Mutating a minibinder against a Nematocida proteasome subunit

A methionine on a surface helix marks one end of a binding site on proteasome subunit beta from Nematocida. From there the site stretches across a neighboring helix and the loop joining the two.

Target sequence: MDALFGVAGKNYVVLACDTMYRNNILVPKSDHNKCVEINDKAAVISGGNLGDCARVIHGVLEGVKYESIAHDLVITEQAFASTLQMEIHNNLRKSPVDVTSIVGGLSEGVGKLYMIDQYGACTSYKYMATGYCSPFFLTKMKMCHNEETPVEETVELLKEIYEGIKKRLVLNYGILHFCIITEDGIKQL

Starting 64-residue minibinder: SYYFRQVRKRREKILKKLLEKDNDDDSPRGRRIRKLIRIAKRAIESGNYKLAELALDQLQQLLQ

Co-folded model of the target and the binder:
Amino acid sequence: MDALFGVAGKNYVVLACDTMYRNNILVPKSDHNKCVEINDKAAVISGGNLGDCARVIHGVLEGVKYESIAHDLVITEQAFASTLQMEIHNNLRKSPVDVTSIVGGLSEGVGKLYMIDQYGACTSYKYMATGYCSPFFLTKMKMCHNEETPVEETVELLKEIYEGIKKRLVLNYGILHFCIITEDGIKQL
Amino acid sequence: SYYFRQVRKRREKILKKLLEKDNDDDSPRGRRIRKLIRIAKRAIESGNYKLAELALDQLQQLLQ
Repeated sequence: MDALFGVAGKNYVVLACDTMYRNNILVPKSDHNKCVEINDKAAVISGGNLGDCARVIHGVLEGVKYESIAHDLVITEQAFASTLQMEIHNNLRKSPVDVTSIVGGLSEGVGKLYMIDQYGACTSYKYMATGYCSPFFLTKMKMCHNEETPVEETVELLKEIYEGIKKRLVLNYGILHFCIITEDGIKQL
Repeated sequence: SYYFRQVRKRREKILKKLLEKDNDDDSPRGRRIRKLIRIAKRAIESGNYKLAELALDQLQQLLQ
């Protein structure tokens, strides 16, 4: 099960995902992009079936970008999340998709996160995680989360929590990929 | 279908709330709100949910 993480702080959002074992094979090339940038203030990470993730996420993105340009509308993390939620839900009757997502972005300096599961359920919190990692991550973040923490310290905290997860769960997870959203734009590591 | 009716109910609630606060404001903001209401209504009627979500989100932000 893919590990997805999100943390919102003052003027930033950090999204992180593991590189572990898509069909028990690590993707060997660095051009594998787990974080899809929506614009310079918002991004989405996803997990589940790789083909479904690519098709659904890029299909929604292309559609909202078209309408945004055609009508001079801003794409926010909330609008993208709502649209993604509807797209996933609309597929349930005919062709269900295996896509779990965390959408993150900045709106007027406020970091926001939305998680959309494979059934189209949408939740929003200041820190979120998926899969087997969720209980340990959420426990640590409940103790340690502070919106005033600088983004660099939050990234290091996520690395530390992830290493603790790997040791406790005896799982061979890969390296975390980061997508860091600030007022200066998006930086992927 | 059930899903379409739920989404439509949400959108109609947002539009109704905005219309209750509508005035004959000829400012750039007032003109923007009226334009977004027209866009949202046409998008909902045509089933263009991507456009509808963008327009409704921007309308909701203008309420704040």

That methionine, target M86, initially meets binder Y3 and V7 from helix 1 and Y49 and E53 from helix 3. All structures and outcomes here are computed predictions, with nothing measured in the laboratory. Each candidate mutates the best binder so far, the incumbent, and is compared with it.

The first candidate changes L to Y at position 54, in helix 3, and the predicted loss is large. The leucine nestles among target V64, E67, S68, L73 and I75, whereas the tyrosine variant cannot be placed reliably. The larger, polar-tipped ring probably does not fit, and leucine stays.

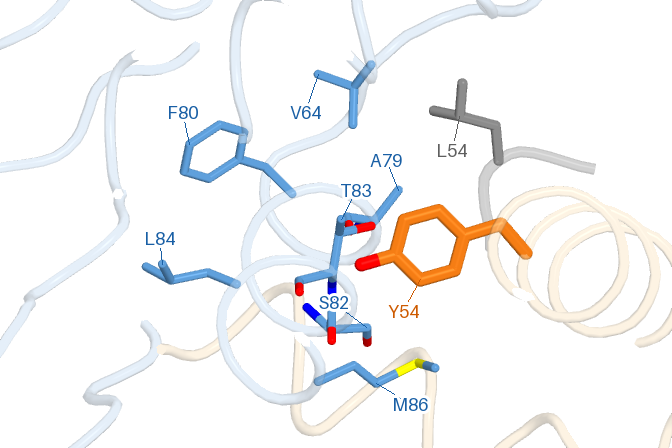
L to Y at position 54, overlaid on the earlier pose near target V64, A79 and T83, with the old side chain gray, the new one orange and target residues blue. Dashes in these pictures mark polar contacts in a single prediction; the text follows the consensus of the predictions, so the two can differ.

With Q to R at position 61, in helix 3, predicted binding is stronger. The glutamine only grazes target T76, while arginine rests against it, forms a salt bridge with E77 and hydrogen bonds to S107. Its length and positive charge appear to suit this acidic edge, and the candidate becomes the incumbent.

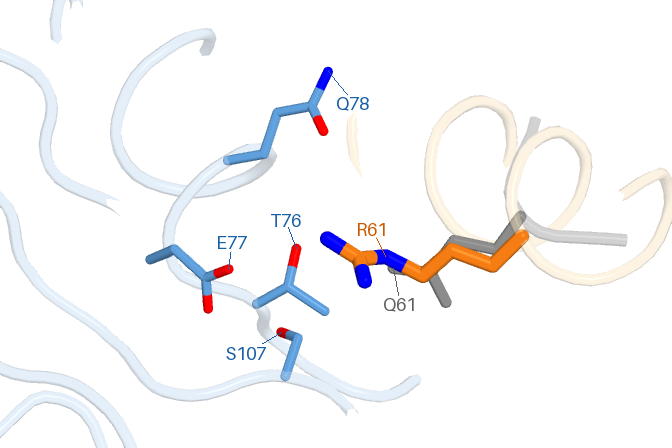
Q to R at position 61, with target T76, E77, Q78 and S107.

Combining S to P at position 1, Q to M at position 6 and Q to F at position 58 is predicted to be strongly deleterious. In the incumbent, S1 hydrogen bonds to target H89, Q6 has no lasting contact, and Q58 brushes the target loop from D72 to V74. No dependable complex emerges to show which mutation is responsible, and all are dropped.

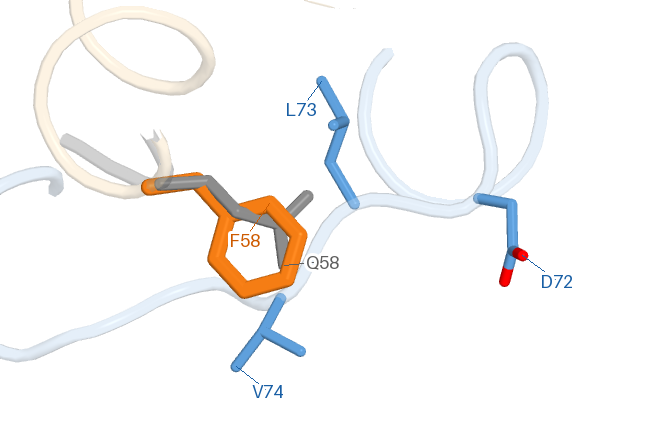
Q to F at position 58, overlaid on the earlier pose beside target D72, L73 and V74.

Next come R to Q at position 11, D to P at position 22 and K to M at position 50, for a large predicted gain. Binder Q11 in helix 1 now skims target M86, while position 22, in a loop, stays off the interface. In helix 3, M50 lies against target G63, V64 and T83, as the lysine did. Covering this patch without burying a charge may explain the gain, though no mutation is tested alone. All three carry forward.

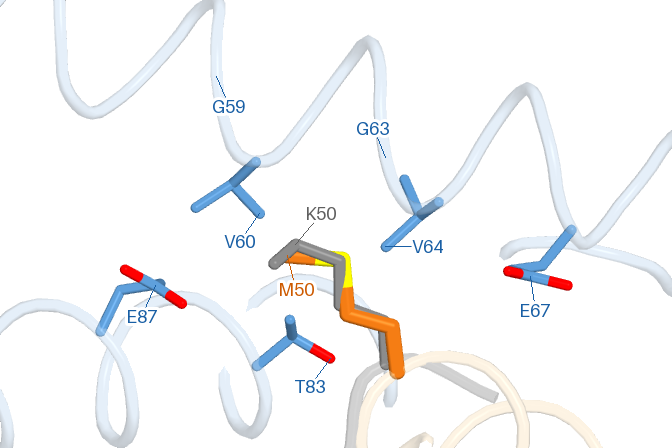
K to M at position 50, with target G63, V64 and T83.

K to A at position 41 is predicted to be neutral. Neither side chain at this helix 2 position engages the target, and the incumbent stands.

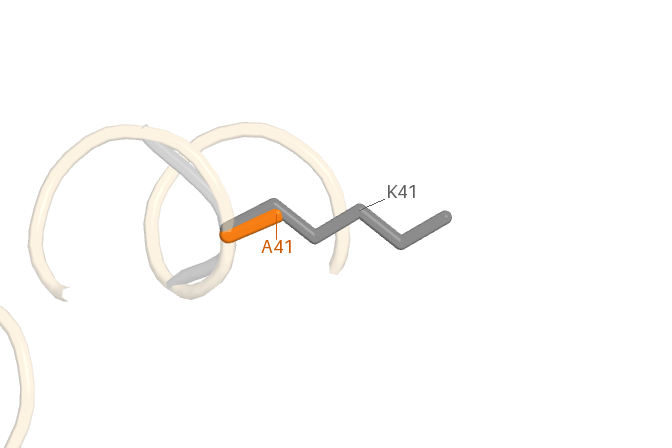
K to A at position 41, with no target residue close enough to draw.

Changing K to E at position 17 leaves predicted binding about the same. The charge reverses on a part of helix 1 away from the interface, and the mutation is not kept.

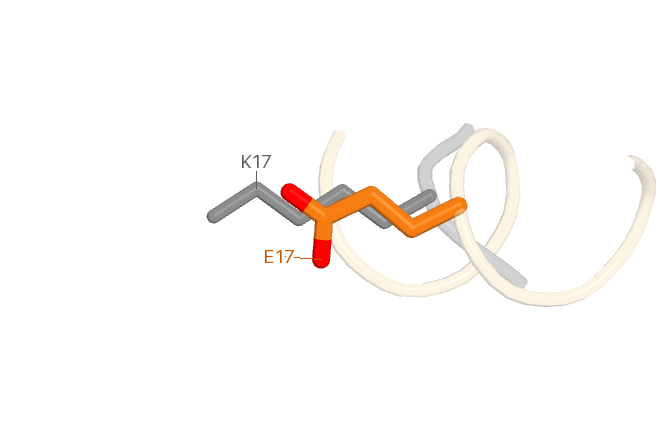
K to E at position 17, with no target residue nearby.

For R to K at position 29, the predicted effect is negligible. One positive side chain replaces another in helix 2, neither in steady contact with the target, and arginine remains.

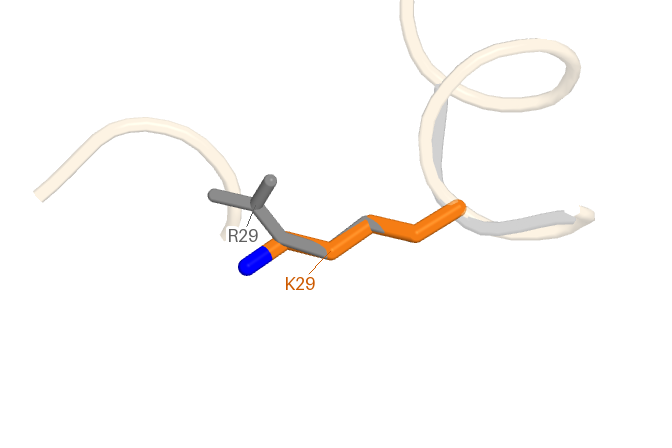
R to K at position 29, with no target residue in view.

Another candidate joins F to V at position 4, Y to A at position 49, E to D at position 53 and R to P at position 61. By the model, it is far less likely to bind. Binder position 4 loses target N90, position 49 loses its hydrogen bond to target E87, and D53 keeps a bond to target S82 but leaves M86 for A79. The proline gives up target T76 and may distort helix 3. Shorter side chains plausibly thin the interface, but their effects cannot be separated, and none is kept.

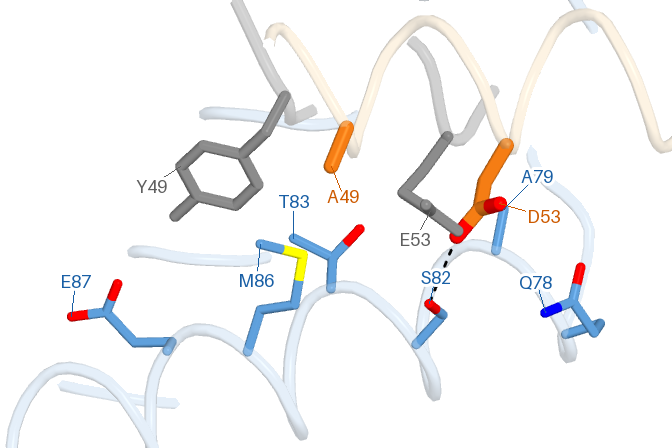
E to D at position 53 and Y to A at position 49, with target A79, S82, M86 and E87.

K to R at position 13 brings neither a predicted gain nor a loss. This helix 1 position keeps its charge and still has no stable target partner, so the incumbent holds.

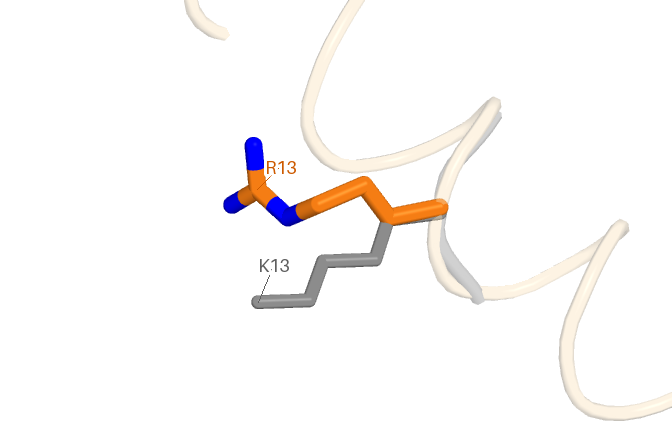
K to R at position 13, with no target residue near enough to show.

L to V at position 36, in helix 2, is predicted to be neutral. Valine settles against target L73, which leucine only brushes, but the closer contact brings no evident benefit. Leucine is retained.

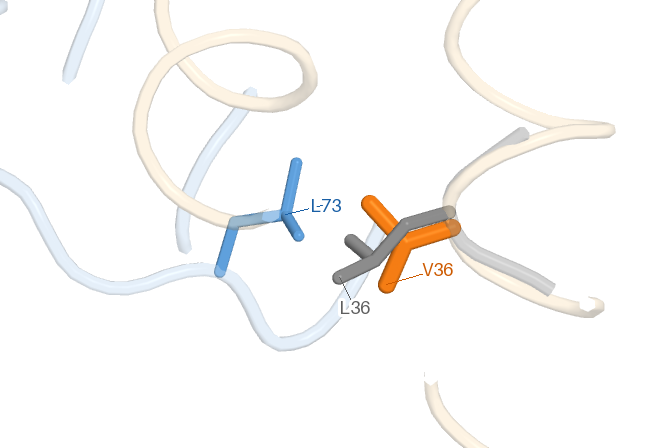
L to V at position 36, beside target L73.

Together, I to Q at position 39, Y to N at position 49, E to I at position 53 and L to I at position 54 give a predicted loss. Binder Q39 gains a hydrogen bond to the backbone of target H71, but positions 49 and 53 lose theirs to target E87 and S82. Binder I54 keeps most of leucine's neighbors, missing target S68. Lost polar contacts or the poorer fit of beta-branched isoleucines in a helix could be responsible, and the set is discarded.

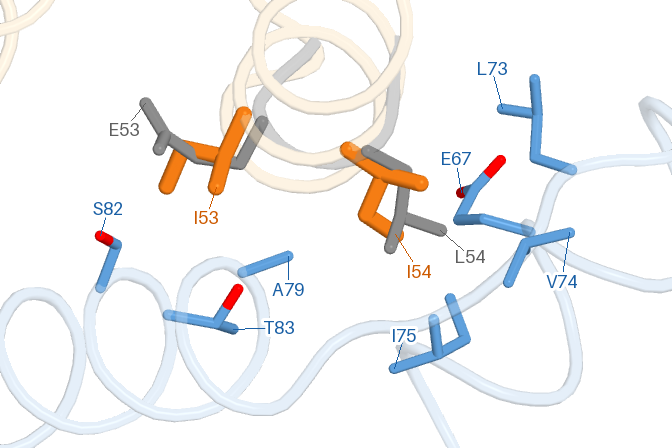
L to I at position 54 and E to I at position 53, with target E67, L73, I75, A79 and S82.

With E to H at position 53 alone, predicted binding is much weaker. Glutamate hydrogen bonds to target S82 and lies against M86; histidine touches S82, T83 and M86 without that bond. Glutamate, which stays, may offer a useful combination of reach, charge and hydrogen bonding. The earlier aspartate candidate keeps the bond yet also fares badly, although it carries other mutations.

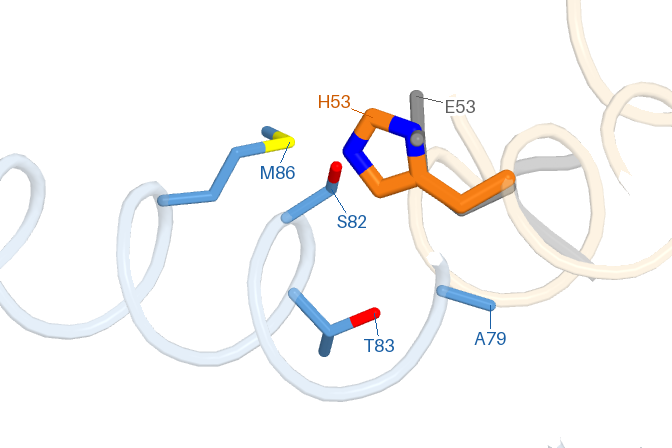
E to H at position 53, with target A79, S82, T83 and M86.

F to M at position 4, R to Y at position 10 and Q to E at position 58 are jointly predicted to be neutral. Binder M4 still meets target N90, Y10 leans more firmly on target M86, and E58 loosens contact with target L73 and V74. Small effects may cancel, and the incumbent is unchanged.

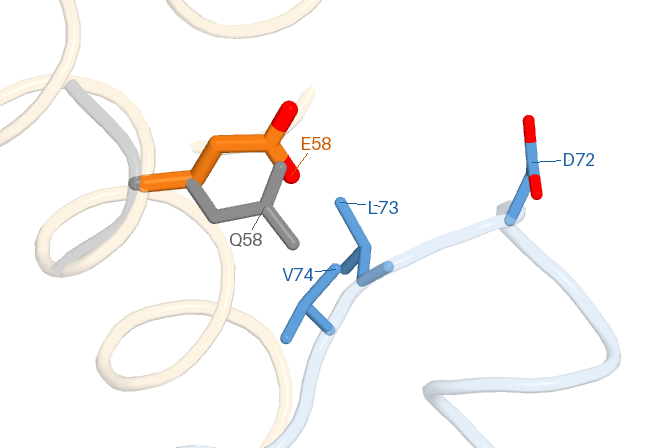
Q to E at position 58, with target D72, L73 and V74.

The next candidate carries R to E at position 5, L to M at position 19, L to A at position 59 and L to S at position 63, and the predicted effect is positive. None of these positions in helices 1 and 3 holds a target contact before or after, so direct contacts do not explain it. Elsewhere, binder F4 gains target M86 and H89, while binder V7 leaves M86 and Y49 loses its bond to target E87, hinting at a small repositioning. This becomes the incumbent.

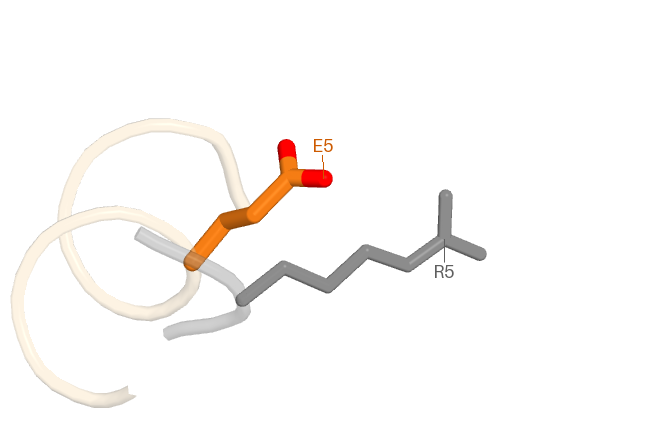
R to E at position 5, with the old binder overlaid on the new pose and no target residue nearby.

Y to N at position 3, Y to V at position 49 and Q to F at position 58 produce a large predicted loss. In the incumbent, Y3 covers target Q85, M86 and H89, Y49 also meets M86, and Q58 hydrogen bonds to the backbone of target V74. The candidate has no trustworthy placement and is set aside. Stripping aromatic rings from around M86 is a plausible cause, but phenylalanine at position 58 also appears in an earlier candidate that cannot be placed.

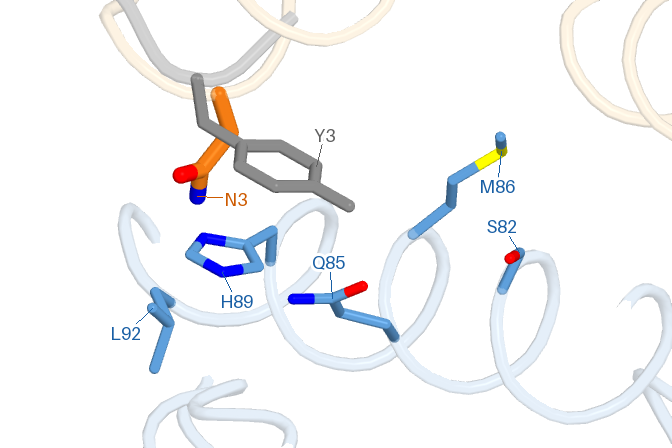
Y to N at position 3, overlaid on the earlier pose near target Q85, M86 and H89.

F to L at position 4, in helix 1, is predicted to be deleterious. Phenylalanine spans target M86, H89 and N90, while leucine reaches only N90. The ring probably covers this surface better, and it stays. Methionine is tolerated here earlier, but alongside other mutations and when F4 itself rests only on N90.

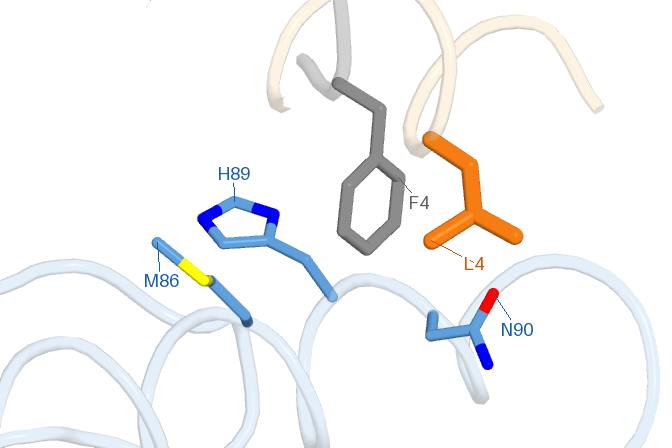
F to L at position 4, with target M86, H89 and N90.

With Q to K at position 6, E to D at position 45, M to F at position 50 and A to L at position 59, predicted binding is weaker. Only position 50 engages the target, where phenylalanine adds V60 to methionine's partners. Meanwhile binder F4 slips off target M86 and H89. The rigid ring may shift the binder, or restoring L59 may undo part of the earlier gain. The incumbent stays.

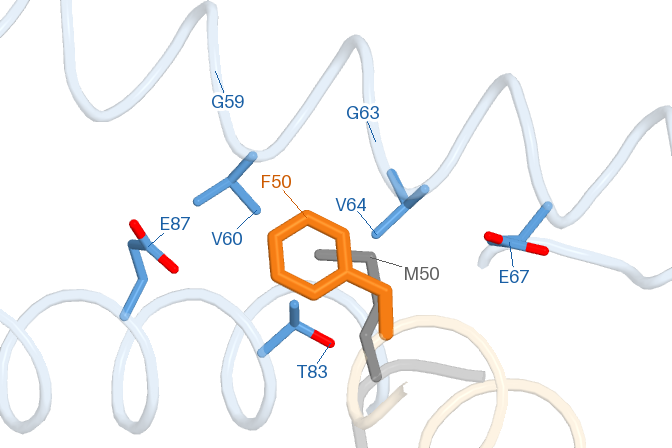
M to F at position 50, with target V60, G63, V64 and T83.

The best design overall is that incumbent, carrying E5, Q11, M19, P22, M50, A59, R61 and S63. Its predicted binding is far stronger than the starting design's, and its interface is modelled with confidence.

Final sequence: SYYFEQVRKRQEKILKKLMEKPNDDDSPRGRRIRKLIRIAKRAIESGNYMLAELALDQAQRLSQ

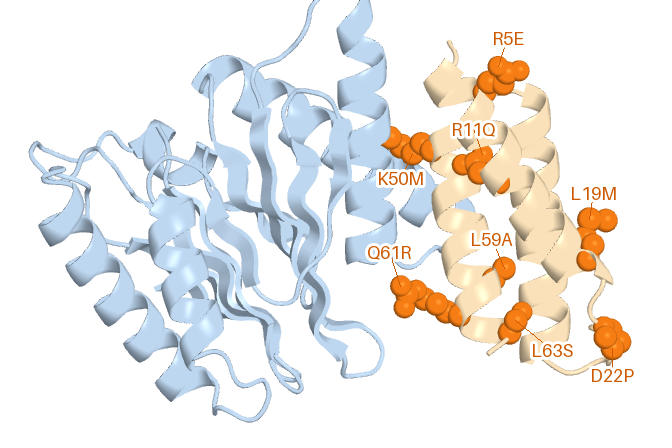
The whole final complex, with the target pale blue, the binder pale orange and side chains that differ from the start as orange spheres.

Against this target, the predictions favor aromatic cover around target M86 from binder Y3, F4 and Y49, with glutamate at position 53 reaching target S82. They favor leucine at position 54 against target V64 and L73, and probably a flexible, uncharged methionine at position 50 over target G63. Arginine suits position 61, though its partners vary, ending as target T76, Q78 and E108. Hydrogen bonds from binder R32, N48, D57 and Q58 complete the modelled interface, but none is tested alone. The predictions argue against tyrosine at 54, histidine at 53 and leucine at 4, and less certainly against phenylalanine at 58 or trimming several interface side chains at once.